Binder design against an HTH luxR-type domain-containing protein from Actinomycetes

Target sequence: MSPPARTRGSEPEAGPGPSPARPPVSRGARDLRGLTGPERETLKLVGLGLSNQEICARLHISMPTTKTHIGRLLAKLGARDRAQLVIVAYENGLVG

Starting binder sequence: MKKKIKKILRKILKEVLKKENKEELIKAWKKFIKAFIKYSRELSGSYKEIIKYIPKLGKLSEEELKRFARIIFNTMIEDLEEKEEQ

Computed backbone of the complex, before any changes:
């Protein structure tokens, strides 16, 4: 009983594990659940400050595809500009 | 007009990225943010909101300050370029 970390062993170990696919995504964070995989990757890179050209290179996609992903992110997240996408990425811990 | 804004912001960003002293870095960063806010009014109000998500300056490392300056700069530049393309 002495270690304080042990007293939380039954709850925290399940939550912060290396594969948190289920519990963290069920929270009330801004609605990322409607994003496709490519859209989610694009949002993360937008939040990290990559330019559209850098996103193209990182994801191996075309500029038109990158712009399509960003347009879909704006619509799905209710963001009025790219700055709002950065804010959403930050709110969801995608930037750090 | 928008090309001029990009040039000004890039120059100020370079001054932030050059600083090797945290006091000078914070001073340059504040100048960068002041310019960012000034020019973001020509785009939308959302850019001022980004600043609310930046942790207290005294708690950020030099690398974090430079990283956030890059994030803010690149975000505005991409928005300006999108508006130019229409």

All structures here were modeled, so every effect on binding is a prediction, not a measurement.

The first design swapped the binder's glutamate 49 to arginine, tyrosine 53 to phenylalanine, phenylalanine 68 to glutamine and glutamate 78 to valine. On the target, Glu49 had hydrogen-bonded to Gln84, Tyr53 had touched Ile87, Tyr90 and Glu91, Phe68 had met Tyr90, and Glu78 had reached Ser51, Asn52 and Arg82. The design was predicted to bind worse than the start, with no reliable placement. Losing polar groups, including the binder's Tyr53 hydroxyl that bonded to the target's Glu91, may have contributed.

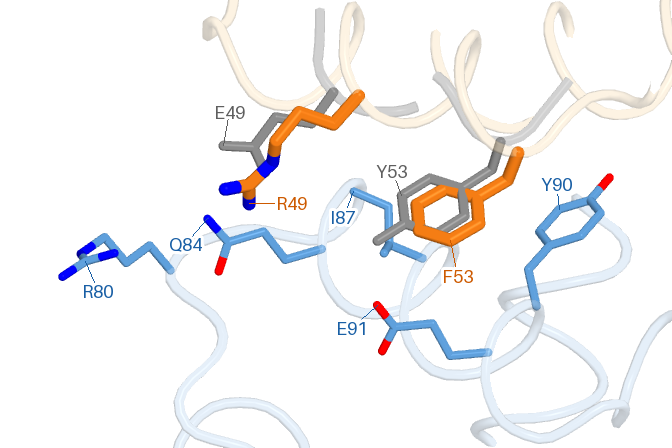
Tyrosine 53 to phenylalanine and glutamate 49 to arginine near the target's Gln84, Tyr90 and Glu91, with old side chains gray, new ones orange and target residues blue. Only one of the repeated predictions is pictured each time, with dashes for its possible hydrogen bonds; the text follows the consensus of the predictions, so the two can differ.

The second design changed leucine 25 to valine, tyrosine 47 to methionine, isoleucine 50 to leucine and glutamate 85 to alanine. Position 25 had made no lasting contact, 47 had touched the target's Ala83, 50 its Ala83 and Ile87, and 85 had paired with its Lys67. Predicted binding was about unchanged, and the start remained the running best. Met47 kept its contact and Leu50 shifted to the target's Val86 and Ile87, while the salt bridge and the binder's Ser44 bond to the target's Asp81 disappeared. Gains and losses may have canceled.

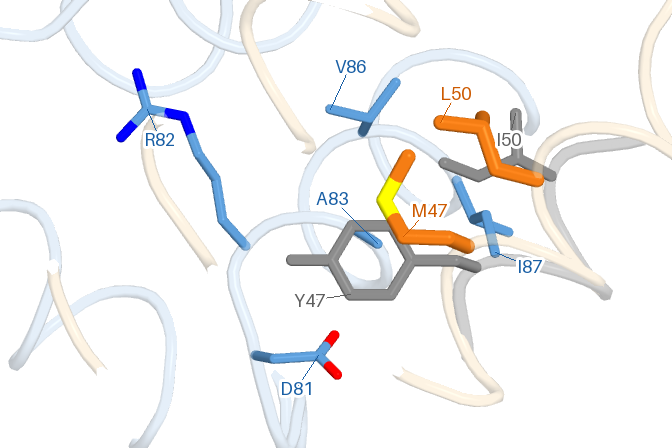
Isoleucine 50 to leucine and tyrosine 47 to methionine beside the target's Ala83, Val86 and Ile87.

Next, isoleucine 50 to leucine was paired with leucine 80 to isoleucine, at a fourth-helix position off the interface. This was predicted to strengthen binding and became the running best. Leu50 again traded the target's Ala83 for Val86 while keeping Ile87. Leucine's branching may suit that nonpolar patch, though Ile80 could have helped indirectly.

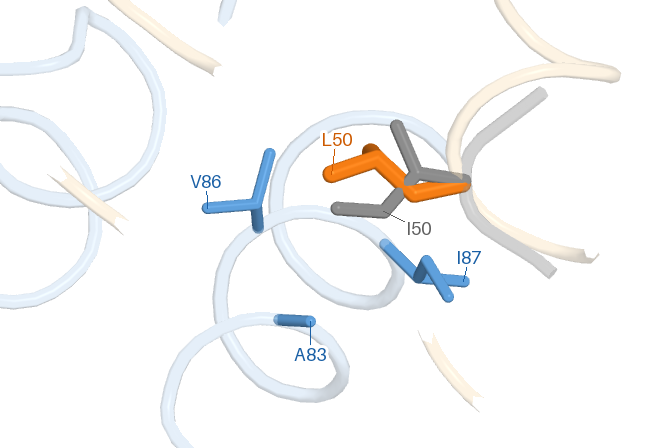
Isoleucine 50 to leucine with the target's Ala83, Val86 and Ile87.

The fourth design swapped serine 44 to glutamate, leucine 50 to alanine, isoleucine 71 to valine and glutamate 85 to glycine. The old residues had met, respectively, the target's Asp81, its Val86 and Ile87, its Leu48 and Gly49, and its Lys67. Predicted binding was much weaker, and the binder's position was uncertain. Alanine probably left the nonpolar patch underfilled, and glutamate may have repelled the target's Asp81.

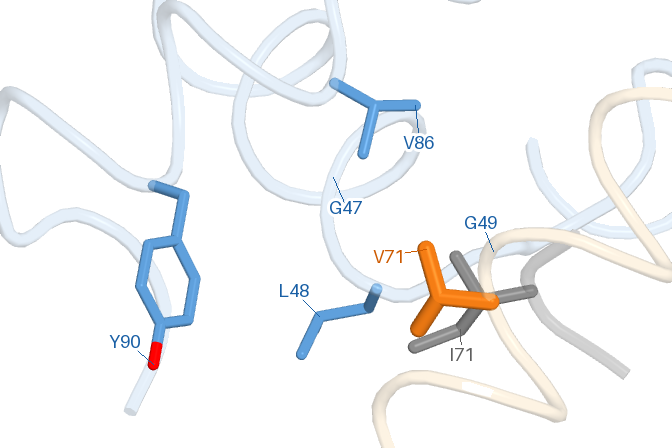
Isoleucine 71 to valine near the target's Leu48, Gly49 and Val86.

Tyrosine 47 to methionine then accompanied threonine 75 to glutamine. Both old residues had touched the target's Ala83, and the threonine also its Arg82 and Val86. The pair was predicted to bind far worse, without a dependable arrangement. Since Met47 had been tolerated earlier, the likelier problem was Gln75, perhaps too long for its site.

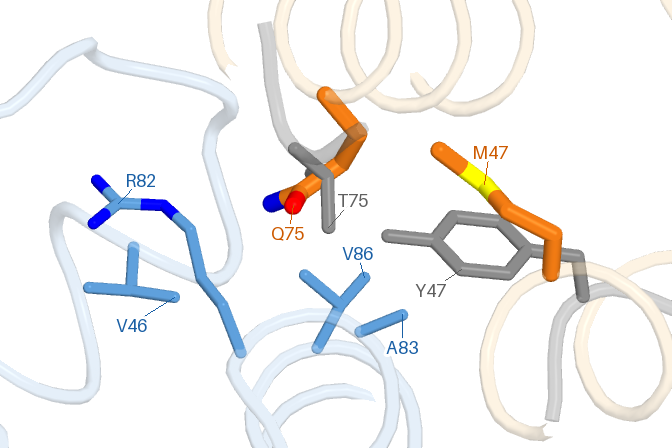
Threonine 75 to glutamine and tyrosine 47 to methionine near the target's Arg82, Ala83 and Val86.

The sixth design changed tyrosine 53 to glutamine, isoleucine 71 to phenylalanine, aspartate 79 to asparagine and glutamate 85 to lysine. Alongside the other three's contacts, Asp79 had bonded to the backbone of the target's Arg82, despite its negative neighbor Asp81. The swaps were predicted to weaken binding greatly, and no clear complex emerged. Losing the ring at 53 and facing the target's Lys67 with another lysine were plausible costs.

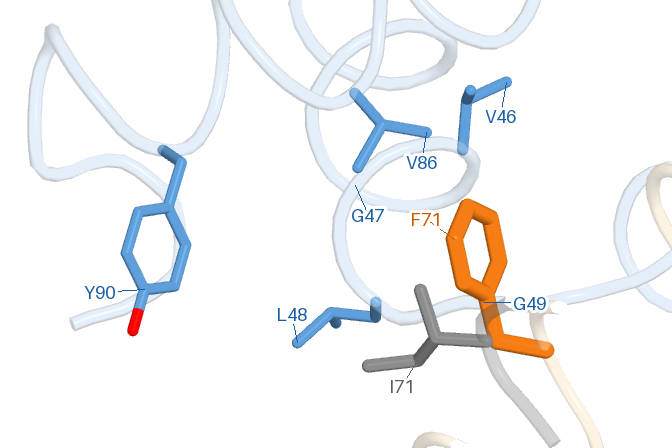
Isoleucine 71 to phenylalanine among the target's Leu48, Gly49, Val86 and Tyr90.

The seventh swapped tyrosine 47 to phenylalanine, glutamate 49 to threonine, leucine 50 to valine and glutamate 85 to aspartate. These positions had met the target's Ala83, its Gln84, its Val86 and Ile87, and its Lys67. The design was predicted to bind worse. Phe47 and Asp85 kept their partners, but Thr49 exchanged its hydrogen bond for contact with the target's Ile87, and Val50 touched the target's Ala83 instead of Val86. Shorter reach may have outweighed new contacts from the binder's Ile71 and Asn74.

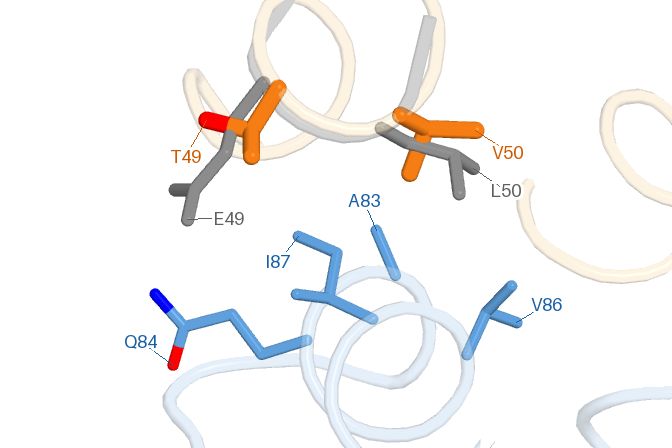
Leucine 50 to valine and glutamate 49 to threonine beside the target's Ala83, Gln84, Val86 and Ile87.

Tryptophan 29 to tyrosine, phenylalanine 68 to lysine and lysine 83 to leucine came next. Only Phe68 had steadily touched the target, at Tyr90. Binding was predicted to weaken. Lys68 hydrogen-bonded to that tyrosine and the other two stayed off the interface, so the contacts did not explain the decline.

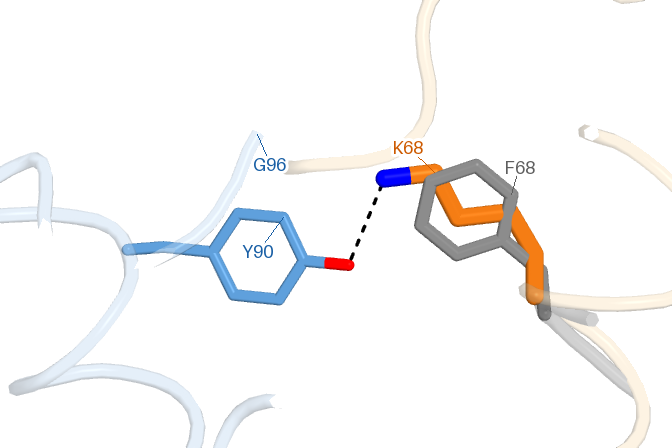
Phenylalanine 68 to lysine with the target's Tyr90 and Gly96.

The ninth design changed glutamate 49 to methionine, tyrosine 53 to aspartate, isoleucine 71 to threonine and aspartate 79 to arginine. Their main target partners had been Gln84, the Ile87 to Glu91 stretch, Gly49 and Arg82. It was predicted to bind much worse and could not be placed reliably. Like charges may have hurt, with Asp53 facing the target's Glu91 and Arg79 its Arg82.

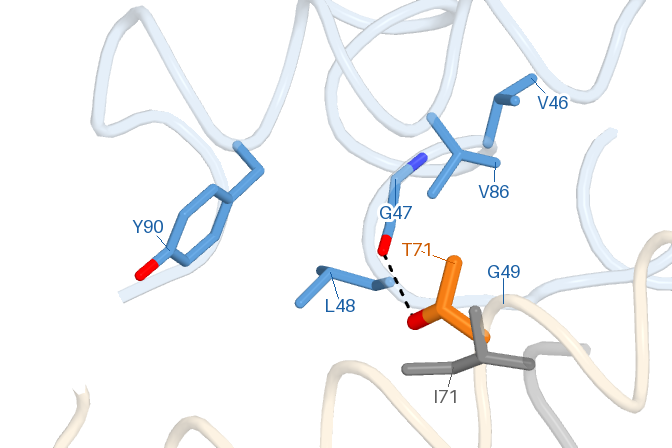
Isoleucine 71 to threonine near the target's Leu48, Gly49 and Val86.

Serine 46 to arginine was then combined with glutamate 85 to aspartate. The serine, in the third helix, had hydrogen-bonded to the target's Asp81 and Gln84, and the glutamate had paired with its Lys67. The swaps were predicted to weaken binding, leaving the docking uncertain. Asp85 had preserved the salt bridge before, suggesting that arginine was too bulky for the serine's place.

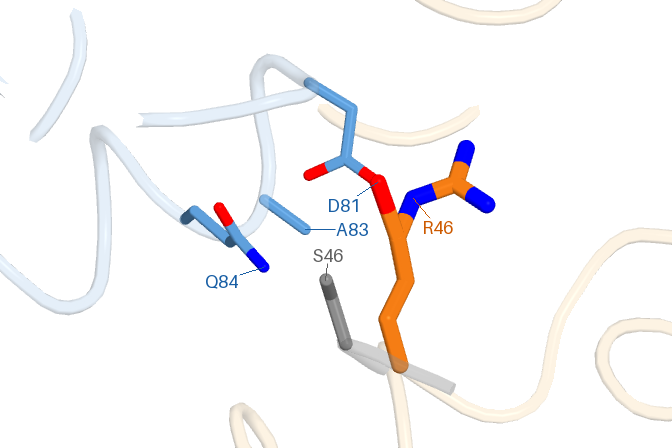
Serine 46 to arginine beside the target's Asp81, Ala83 and Gln84.

The eleventh design swapped tyrosine 53 to asparagine, isoleucine 71 to valine, asparagine 74 to leucine and threonine 75 to tyrosine. The last three had lined the fourth helix against the target's Gly49 and Arg82 regions, with Asn74 bonding to the glycine's backbone. Predicted binding fell sharply, with no trustworthy placement. Leucine could not make that bond, and tyrosine probably crowded position 75.

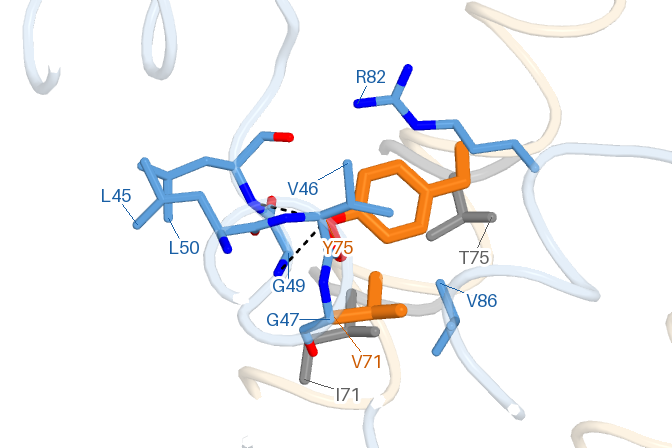
Threonine 75 to tyrosine and isoleucine 71 to valine near the target's Gly49, Arg82 and Val86.

Isoleucine 71 to tryptophan and asparagine 74 to serine followed, both at positions touching the target's Gly49. This design was predicted to bind worse. Ser74 kept the backbone bond, while Trp71 bonded to the backbone of the target's Gly47 and touched its Gly49, Val86 and Tyr90. The added contacts did not explain the result, though the large ring may have fitted awkwardly.

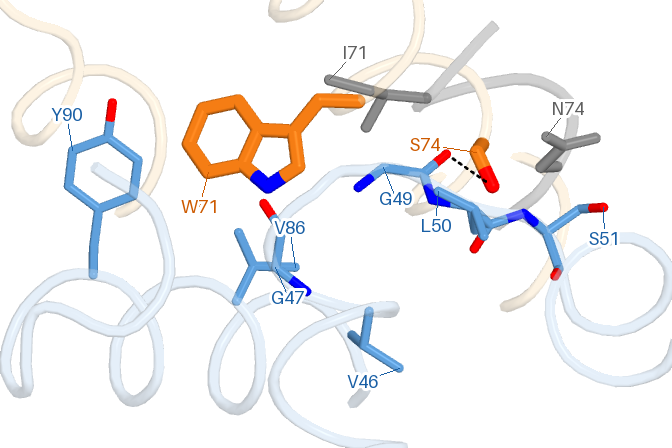
Isoleucine 71 to tryptophan and asparagine 74 to serine near the target's Gly47, Gly49 and Tyr90.

The thirteenth design changed phenylalanine 68 to lysine, arginine 70 to lysine and isoleucine 71 to valine. On the target, the first had touched Tyr90, the second had grazed Gly49, and the third had met Leu48 and Gly49. It was predicted to bind better and became the running best. Lys68 bonded to the target's Tyr90 and Gly96 backbone, Lys70 and Val71 stayed by its Gly49, and the binder's Leu50 gained contact with that tyrosine. Lys68 and Val71 had each appeared in poorer designs, so the benefit may have depended on the combination.

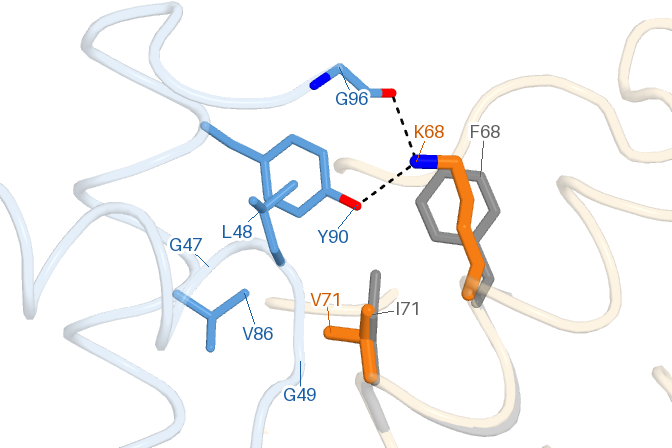
Isoleucine 71 to valine and phenylalanine 68 to lysine with the target's Gly49, Tyr90 and Gly96.

Next came leucine 50 to lysine and glutamate 78 to lysine. The leucine had covered the target's Val86, Ile87 and Tyr90, and the glutamate had bonded to its Asn52 beside Arg82. The pair was predicted to weaken binding severely, and no convincing complex formed. Charge probably suited neither the nonpolar patch nor, when positive, the arginine's neighborhood.

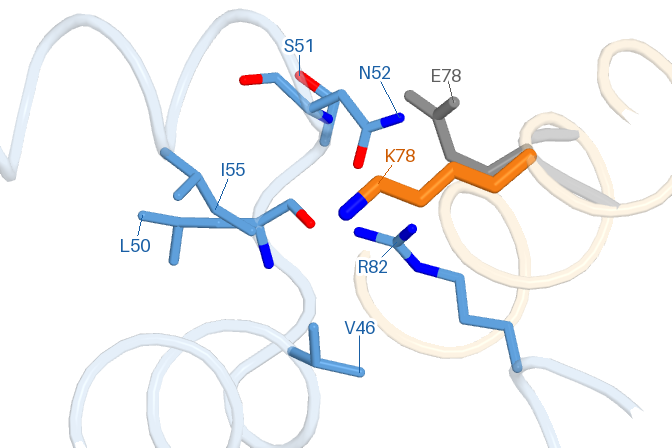
Glutamate 78 to lysine, overlaid on the earlier design's pose, near the target's Ser51, Asn52 and Arg82.

The fifteenth design swapped serine 46 to isoleucine, leucine 50 to glycine and tyrosine 53 to isoleucine, along the third-helix face that met the target from Asp81 to Glu91. It was predicted to bind far worse, with an unresolved placement. Losing both hydroxyls and the leucine side chain likely undermined that face, and glycine may have loosened the helix.

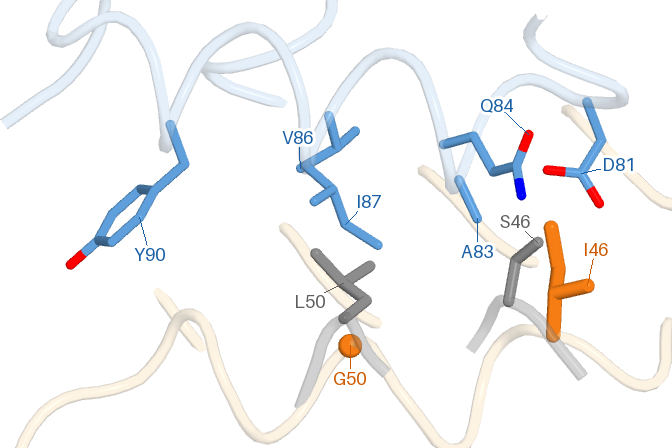
Serine 46 to isoleucine and leucine 50 to glycine near the target's Asp81, Gln84 and Ile87.

Serine 46 to glutamine then joined aspartate 79 to tryptophan. The serine had bonded to the target's Asp81 and Gln84, the aspartate to its Arg82 backbone. Predicted binding was much weaker, and the arrangement was doubtful. Both larger side chains may have obstructed these close hydrogen bonds.

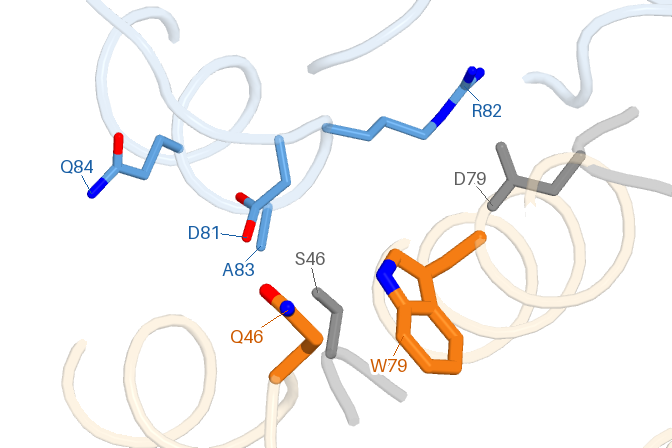
Serine 46 to glutamine and aspartate 79 to tryptophan around the target's Asp81, Arg82 and Gln84.

The seventeenth design changed tyrosine 47 to isoleucine and lysine 68 to valine, which had met the target's Ala83 and its Tyr90 and Gly96, respectively. It was predicted to bind worse. Ile47 kept its contact, but Val68 only brushed the target's Tyr90, and the binder's Leu50 lost that partner. The missing lysine hydrogen bonds were a likely cost.

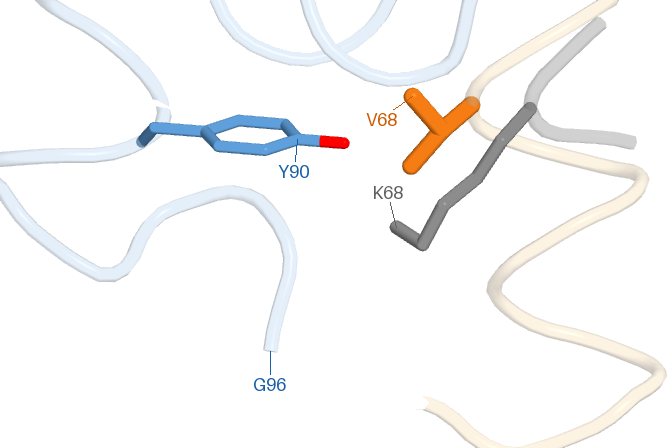
Lysine 68 to valine with the target's Tyr90 and Gly96.

Glutamate 49 to aspartate, leucine 50 to tryptophan and lysine 70 to glutamate came next. On the target, these had touched Ile87, the patch around Val86 and, lightly, Gly49. The swaps were predicted to weaken binding. Trp50 met the target's Ala83, Val86 and Tyr90 but lost Ile87, which Asp49 scarcely reached, and Glu70 made no lasting contact. Poorer coverage of that isoleucine may have mattered.

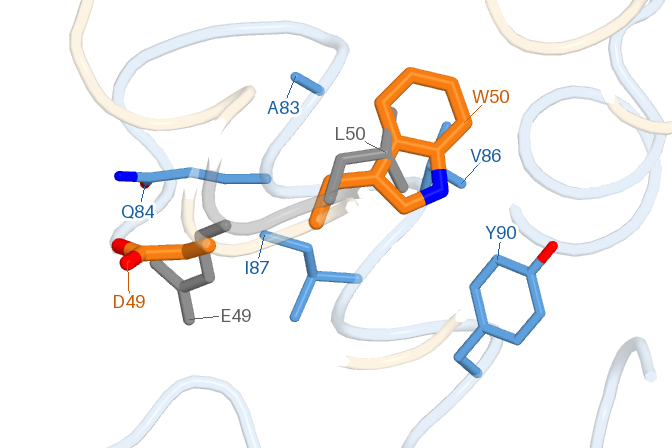
Leucine 50 to tryptophan and glutamate 49 to aspartate near the target's Ala83, Ile87 and Tyr90.

The nineteenth design swapped glycine 45 to proline at the start of the third helix, glycine 58 to glutamate and leucine 60 to methionine in the following loop, and isoleucine 72 to leucine in the fourth helix. None had steadily touched the target. It was predicted to bind far better and became the running best. The new residues also stayed off the interface, but the binder's Leu50 gained the target's Ala83 and its Asn74 gained the target's Ser51. Replacing flexible glycines may have steadied the binding helices, though no swap was isolated.

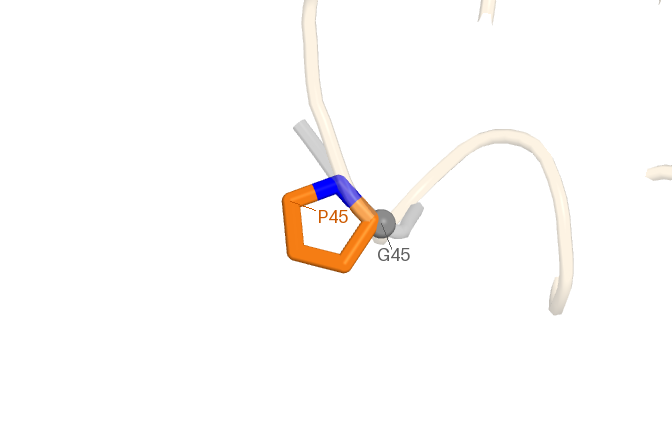
Glycine 45 to proline, with no target residue close enough to be drawn.

That design was the overall best, with a confidently modeled interface and predicted binding far stronger than the start's. It carried Pro45, Leu50, Glu58, Met60, Lys68, Lys70, Val71, Leu72 and Ile80.

Final binder sequence: MKKKIKKILRKILKEVLKKENKEELIKAWKKFIKAFIKYSRELSPSYKELIKYIPKLEKMSEEELKRKAKVLFNTMIEDIEEKEEQ

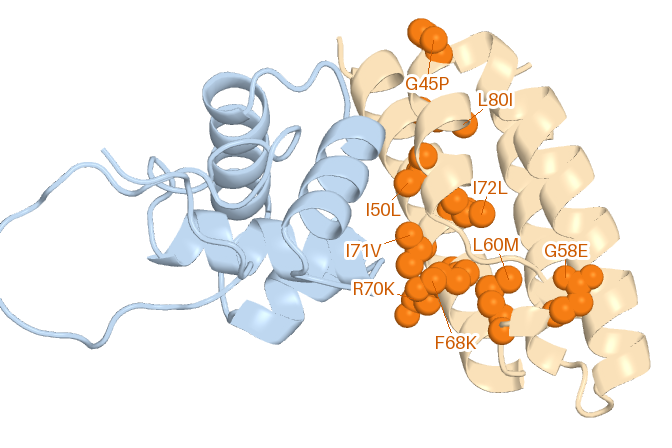
The whole final complex, with the target pale blue, the binder pale orange and side chains differing from the start as orange spheres.

The predictions favored two binder helices covering the target's Ala83, Val86, Ile87 and Tyr90 and its Gly49 loop, though grouped swaps left individual preferences tentative. On the third helix, they favored small, polar Ser46 for the target's Asp81 and Gln84, Glu49 for its Gln84 and Ile87, medium-sized leucine at 50 for the nonpolar patch, and Tyr53 for its Tyr90 and Glu91.

On the fourth helix, they favored Lys68 reaching the target's Tyr90 and Gly96, compact Val71 and hydrogen-bonding Asn74 at its Gly49, small Thr75 against its Ala83, and acidic Glu78 and Asp79 near its Arg82. The binder's Lys70 and Glu85 made salt bridges to the target's Glu54 and Lys67, although the latter seemed dispensable. The predictions disfavored bulk at binder positions 46, 71 and 75, shrinking or charging 50, replacing Tyr53, and positive charge at 78 or 79. They also favored attention to the supporting residues, where swaps without direct target contact brought a large predicted gain.